# Fitting an antibody Fv to a HARE-type HTH protein

The target is an HTH HARE-type domain-containing protein from Mycoplasmopsis: MKESGGCMKTMLSIALEYISEKSKDGKNIKFNDIFKEIKANLNDKWVAEAENKNLDFKDLETNKKGELYRLLTVDSRFVHKGNNEWTIRNGFEINK

The starting Fv, with VH and VL each numbered sequentially: VH: QVQLVQSGAEVKKPGSSVKVSCKASGYTFTYPDINWVRQAPGQGLEWMGWILRIFGTTYYNPKFKGRVTITADKSTSTAYMELSSLRSEDTAVYYCARRDHIDDGDYWGQGTTVTVSS VL: DIVMTQSPDSLAVSLGERATINCRSSQSHLFSNGVFDLEWYQQKPGQPPKLLIYKVTNRASGVPDRFSGSGSGTDFTLTISSLQAEDVAVYYCFHTTSKTSTFGGGTKVEIK

Co-folded model of the target and the binder:
Amino acid sequence: MKESGGCMKTMLSIALEYISEKSKDGKNIKFNDIFKEIKANLNDKWVAEAENKNLDFKDLETNKKGELYRLLTVDSRFVHKGNNEWTIRNGFEINK
Amino acid sequence: QVQLVQSGAEVKKPGSSVKVSCKASGYTFTYPDINWVRQAPGQGLEWMGWILRIFGTTYYNPKFKGRVTITADKSTSTAYMELSSLRSEDTAVYYCARRDHIDDGDYWGQGTTVTVSS
Amino acid sequence: DIVMTQSPDSLAVSLGERATINCRSSQSHLFSNGVFDLEWYQQKPGQPPKLLIYKVTNRASGVPDRFSGSGSGTDFTLTISSLQAEDVAVYYCFHTTSKTSTFGGGTKVEIK
């Protein structure tokens, strides 16, 4: 399915796209690499959030790591391969 | 052989607060989370919130709207749930539960009875 | 907010017969080509709940094969293919997202 213009990036959409792309050659993807990609996309939003809520940025970032971990464990599209490495479950098509 | 042991029963007056502890022992999984669940007499289960103890990340059921605070002390392997502004409808058994959702790991505390009465 | 609606509220089934419990989510999480963790719990009187099924269809370790889970979209089912006396309990569906979780209202299963 073609994305409509102005598609918003979320932690979920970034994770799905990144893991899907990086696992095409059979490699499993490390949690820290997934988080790095998400941070690269959302860091400005997180900086603004920390300022608006008067939060320490390191604490907010740690909370975002927890959110990502929970997301990977509860969404059926993600598969844990041990050692906190992840892939996408067979039969899902991200680019449709 | 993960075990969750909760603090003892409490009787509280309306308007006060209660803080229930949940001590974990045995094997500790990487990035485990602790959920708090309550059950009023004769009623169903109600999820209150969770904490991922490694990161301190918390989320709460909006029903409680800031009355619930979940914390953890990593040095004692203990999670806490504090419920403020108690009302009679907060009378319930309060459970802590560990679930990491990767597999079938599922561990529950014995429950803590909190009775709110004048 | 996601609401999980279970039906029926109570169910009386003869020993050896099939029991079917339904759970409906107020929102579909499949529009993103995935399903967040949908679990089933069994709770016997005076005990904490026990996990039966996770991620819709996976039977937890030690759970008899007469228990099975199915469903997709907004509609999910727990089936006990041949009810045994020890299966008298209240059953809950449980939906977990990256942030929050929600229990269904529960279904009491009794022997007819």

Every structure and binding outcome here is computed, and none comes from an experiment.

## Around target R70 and V74

Is the Fv a worse binder after VH D33E and VL N33D? No, its predicted binding is about the same, so the starting design remains the running best. VH E33 keeps the aspartate's salt bridge to target R70, suggesting that either acid can reach. VL N33 only grazes target R77 and F92, and its replacement is similarly peripheral beside target L12.

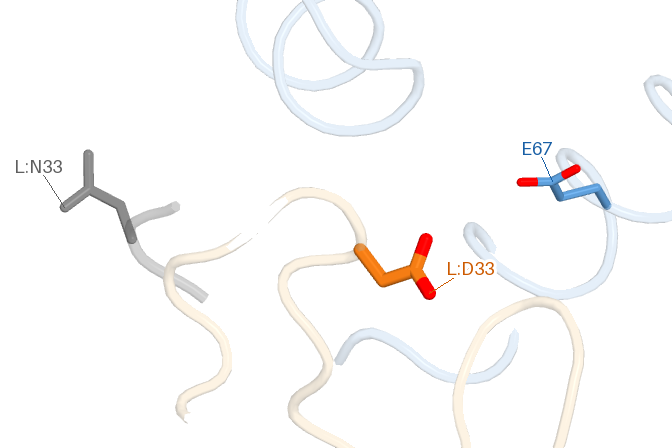
VL N33D with target E67, showing the old side chain in gray, the new in orange and the target in blue. Throughout, dashed lines are the polar contacts of just the one model drawn; the text goes by what most predictions agree on, which may be fewer bonds.

How do VH F55K and VL F36Y look for binding? Very poor; predicted binding deteriorates sharply. In the running best, VH F55 rests against target K65 and G66, and VL F36 against target D75. The mutant cannot be placed reliably on the target. A lysine might be repelled by target K65, but either substitution could be responsible.

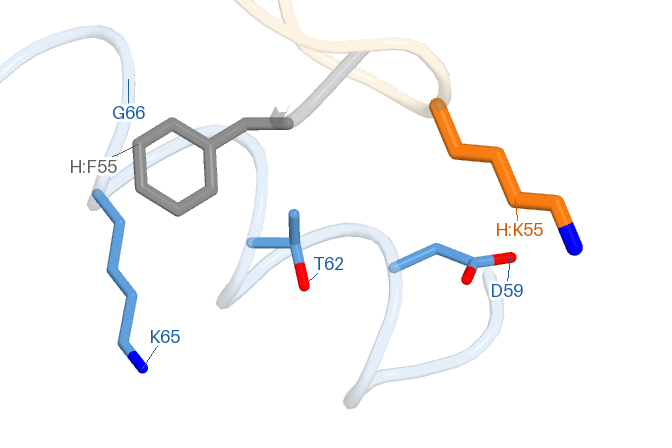
VH F55K overlaid on the earlier pose, with target D59, T62, K65 and G66.

Suppose VH H101S, VL D37W and VL T96L were present. Would the Fv become a poorer binder? Yes, a far poorer one in the prediction. All three original residues touch target V74, with VL D37 adding a backbone hydrogen bond to it and VH H101 also reaching target T73. No dependable complex emerges, perhaps because shrinking one side chain and enlarging two spoils the fit around that valine.

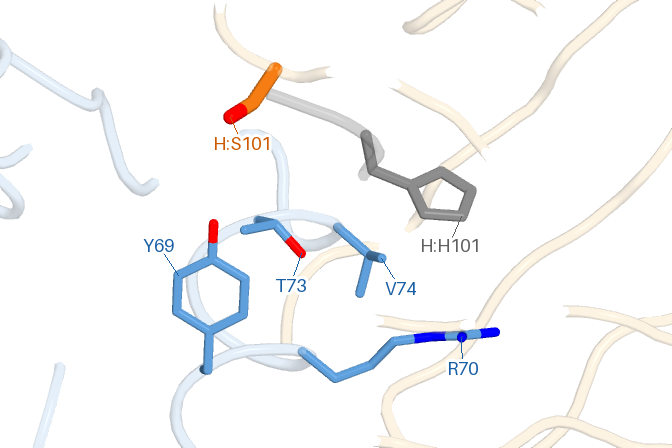
VH H101S overlaid on the earlier pose, with target Y69, R70, T73 and V74.

Does the Fv bind worse than the running best after VH Y31L and VL F36Y? Yes, it is predicted to bind much worse. Beforehand, VH Y31 brushes target Y69 and VL F36 lies against target D75; the new contacts are uncertain. VL F36Y now appears in two large losses, which casts suspicion on its added hydroxyl without isolating it.

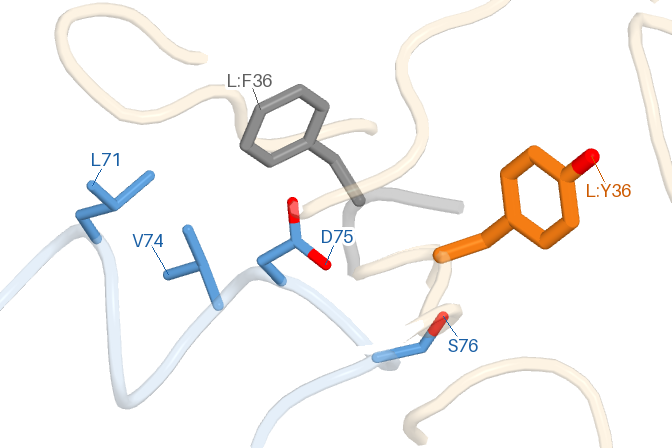
VL F36Y overlaid on the earlier pose, with target L71, V74, D75 and S76.

## CDR-H2 and CDR-L3

How do VH W50K, T57H and Y59N look for binding? Very poor, with a large predicted loss. In the running best, VH W50 covers target R70, VH T57 meets target N63 and G66, and VH Y59 hydrogen-bonds to target E67. The mutant's placement is unresolved. Removing two aromatic rings while bringing a positive charge near an arginine plausibly undermines this patch.

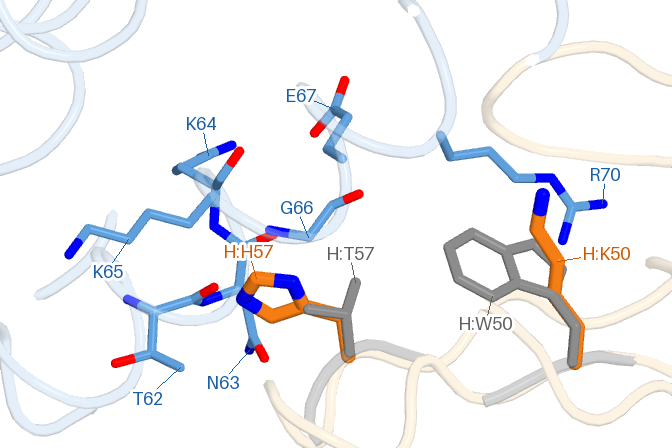
VH T57H and W50K overlaid on the earlier pose, with target T62 through E67 and R70.

Suppose VH T57A and VL S98A were present. Would the Fv become a poorer binder? No, a better one by prediction, and this mutant becomes the running best. VH A57 sits against target T62 instead of N63 and G66. VH Y59 takes up those two contacts and gains a hydrogen bond to the backbone of target E67.

VL A98 retains the serine's contact with target L71, although VL T97 loses its backbone hydrogen bond to target R70. The smaller side chains may let the loops settle more closely, but their contributions cannot be separated.

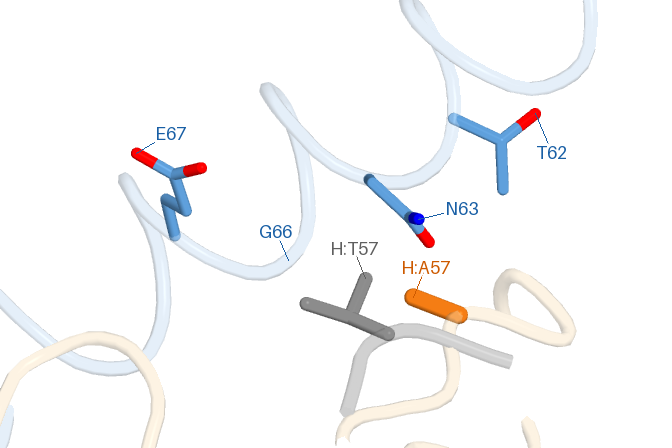
VH T57A with target T62, N63, G66 and E67.

Is the Fv a worse binder after VH A57G and VL S101G? Yes, its computed binding is far worse. The substitutions remove the VH methyl group that touches target T62 and the VL hydroxyl that hydrogen-bonds to target R70. No trustworthy arrangement is found. Besides giving up those groups, two glycines may make the loops too flexible.

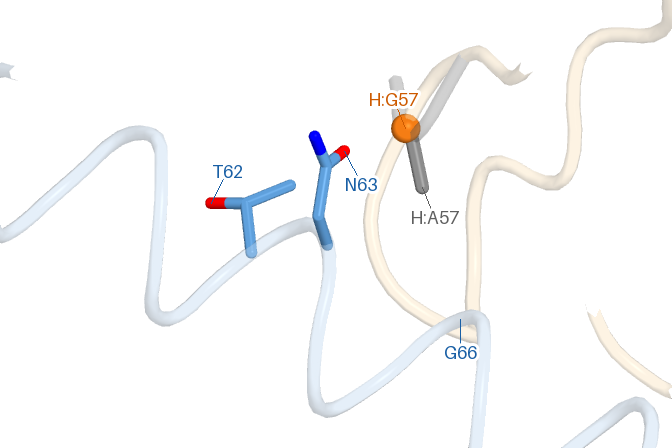
VH A57G overlaid on the earlier pose, with target T62, N63 and G66.

## The CDR3 loops and their neighbors

How do VH I102P and VL V35D look for binding? Very poor; modelled binding falls steeply. VH I102 nestles against target T73, H80 and W86, whereas proline only skims T73. VL V35 leans on target S76, whereas aspartate just reaches target L71.

The Fv also shifts, costing VH Y31 and Y59 contacts and bringing VH R99 close to the like-charged target R70. Lost hydrophobic packing and new repulsion are both plausible causes.

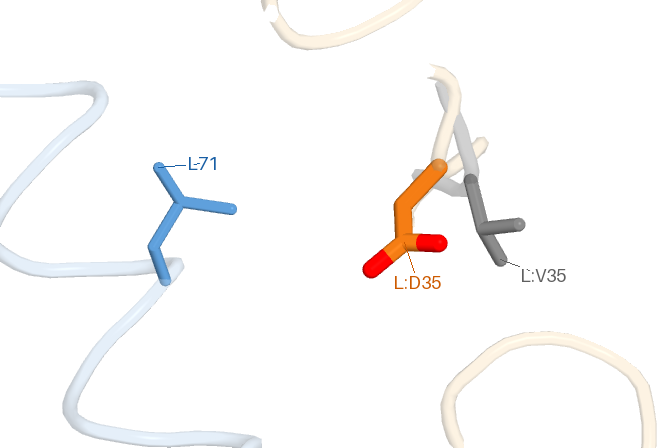
VL V35D with target L71, the old binder overlaid on the new pose.

Suppose VH T58H and VL K99Y were present. Would binding be poorer? Yes, it is predicted to be poorer. VH position 58 hydrogen-bonds to target N63 through its backbone with either side chain. VL Y99 still lies against target E67 but cannot form the lysine's salt bridge, making the missing charge the likelier explanation.

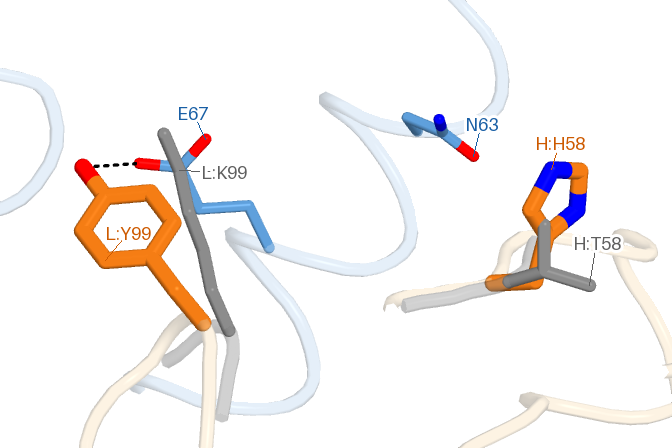
VL K99Y and VH T58H with target N63 and E67.

Does the Fv bind worse after VH D33E, VL V35S and VL T96V? No, it is predicted to bind better, and all three join the running best. VH E33 keeps the salt bridge to target R70 and now presses against it too. VL S35 exchanges the valine's contact with target S76 for a hydrogen bond to target D75. VL V96 meets target V74 as threonine does, but with a wholly nonpolar side chain.

Elsewhere, VL T97 regains its backbone bond to target R70, while VH Y59 loses its hold on target G66 and the E67 backbone. Since VH D33E also occurs in an earlier neutral mutant, the VL substitutions may matter more, though this remains an inference.

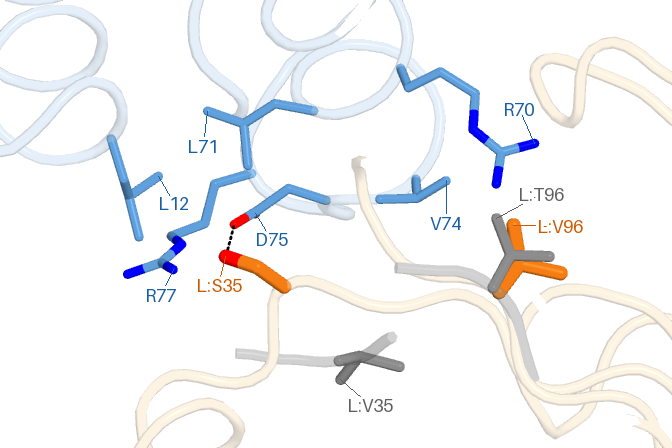
VL V35S and T96V with target residues including R70, V74 and D75, the old binder overlaid on the new pose.

## Along the target from T62 to D75

How do VH A57M and VL D37Y look for binding? Very poor, with much weaker binding expected. In the running best, VH A57 abuts target T62 and VL D37 abuts target V74. Both replacements are considerably larger, so crowding is a reasonable guess, but the modelled complex is too uncertain to show it.

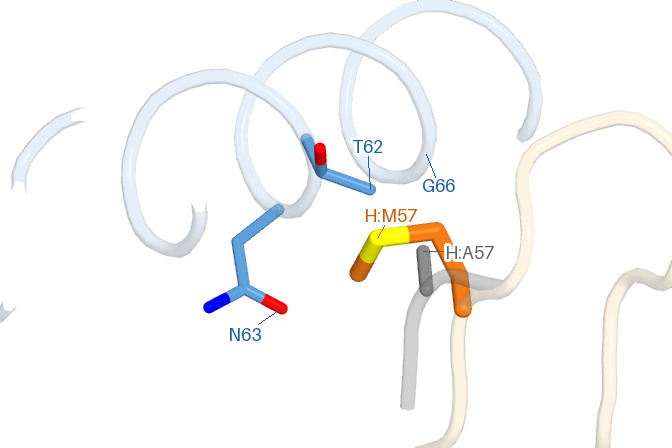
VH A57M with target T62, N63 and G66.

Suppose VL S35N and T97Y were present. Would the Fv become a poorer binder? Yes, a poorer one in the prediction. VL N35 loses the serine's hydrogen bond to target D75 and only brushes target V74 and D75. VL Y97 preserves the backbone bond to target R70.

VH Y59 recovers its contacts with target G66 and the E67 backbone, but VH E33 no longer presses against target R70. The losses apparently outweigh the gains.

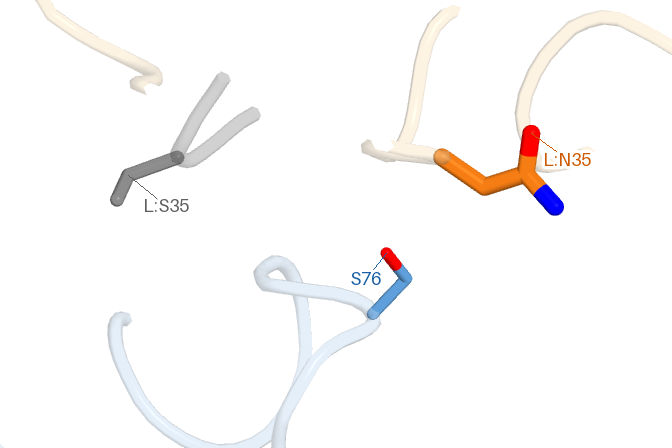
VL S35N with target S76, the old binder overlaid on the new pose.

Is the Fv a worse binder after VH G56K, VH Y59H and VL S101E? No, predicted binding is about the same, and the running best stands. VH position 56 scarcely reaches target T62 either way. VH H59 gives up the tyrosine's contacts with target N63 but stays against target E67 and hydrogen-bonds to it.

VL E101 replaces the serine's hydrogen bond to target R70 with a salt bridge and close packing, and VL A98 adds a backbone bond to that arginine. Gains there may offset the losses at target N63.

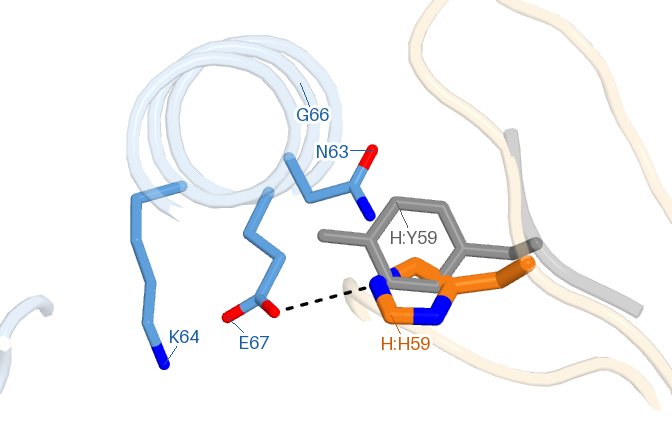
VH Y59H with target N63, K64, G66 and E67.

How do VH A57L and VL D37E look for binding? Very poor; computed binding drops heavily. VH L57 lies across target N63, G66 and E67 instead of touching T62, and VH T58 and Y59 lose their hydrogen bonds to target N63. VL E37 keeps little of the aspartate's contact with target V74, and VH E33 loses its packing against target R70. The longer side chains may push their neighbors out of position.

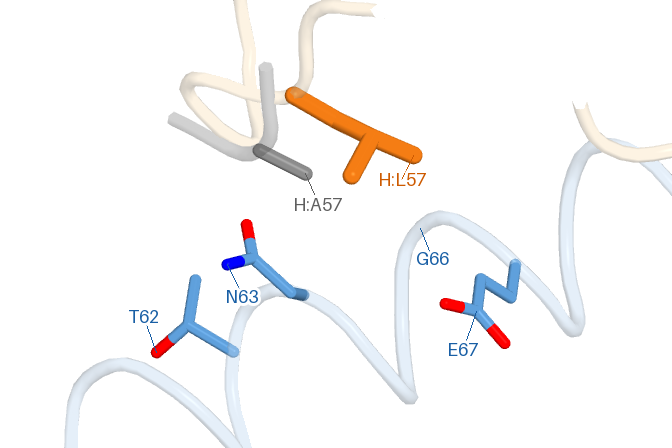
VH A57L with target T62, N63, G66 and E67.

Suppose VL D37T and S101D were present. Would the Fv become a poorer binder? No, a better one by prediction, and both are carried forward. VL T37 stays against target V74, offering it a methyl group in place of a charge. VL D101 turns the serine's hydrogen bond to target R70 into a salt bridge. Either could explain the gain, which comes despite VL K55 losing its hydrogen bond to the backbone of target T73.

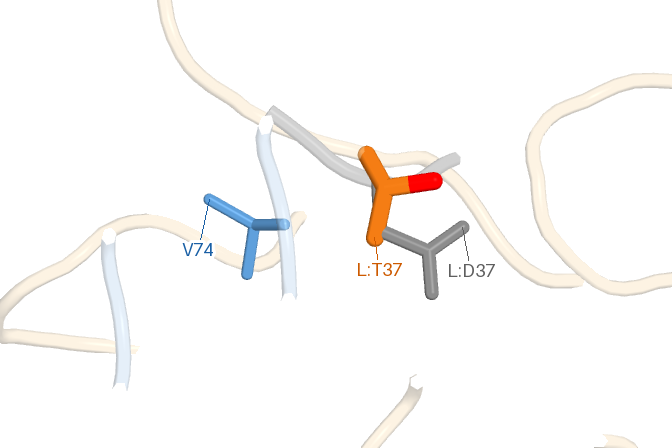
VL D37T with target V74.

## The whole interface

The overall best design carries VH D33E and T57A with VL V35S, D37T, T96V, S98A and S101D. It is predicted to bind far better than the starting Fv, and its interface is modelled with confidence.

Its sequence is: VH: QVQLVQSGAEVKKPGSSVKVSCKASGYTFTYPEINWVRQAPGQGLEWMGWILRIFGATYYNPKFKGRVTITADKSTSTAYMELSSLRSEDTAVYYCARRDHIDDGDYWGQGTTVTVSS VL: DIVMTQSPDSLAVSLGERATINCRSSQSHLFSNGSFTLEWYQQKPGQPPKLLIYKVTNRASGVPDRFSGSGSGTDFTLTISSLQAEDVAVYYCFHVTAKTDTFGGGTKVEIK

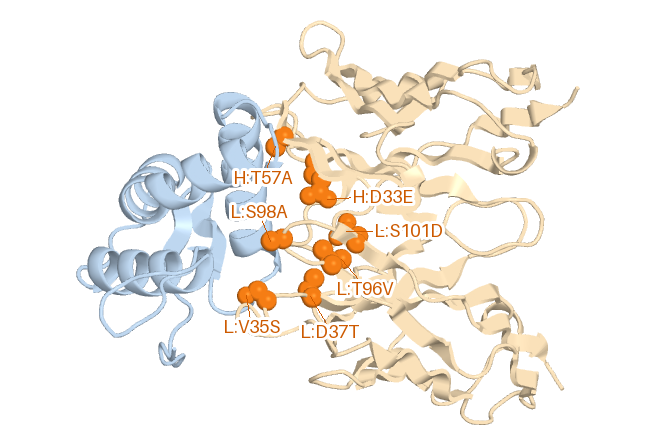
The final complex, with the target pale blue, the binder pale orange and the side chains that differ from the start as orange spheres.

What does this target want from a binder? Every mutant combines substitutions, so individual preferences are inferred. The predictions favor acids at VH 33 and VL 101 around target R70, with the ring of VH W50 alongside, and a lysine at VL 99 opposite target E67. They favor keeping the hydrophobic VH I102 against target T73, H80 and W86, and the aromatic VH F55 against target F31 and K65.

Elsewhere they favor compact side chains: alanine at VH 57 and VL 98, serine at VL 35 to hydrogen-bond with target D75, and threonine at VL 37 with valine at VL 96 near target V74. They argue against bulk at VH 57 or VL 37, tyrosine at VL 36, new positive charges beside target K65 or R70, and glycine or proline in place of side chains that make contact.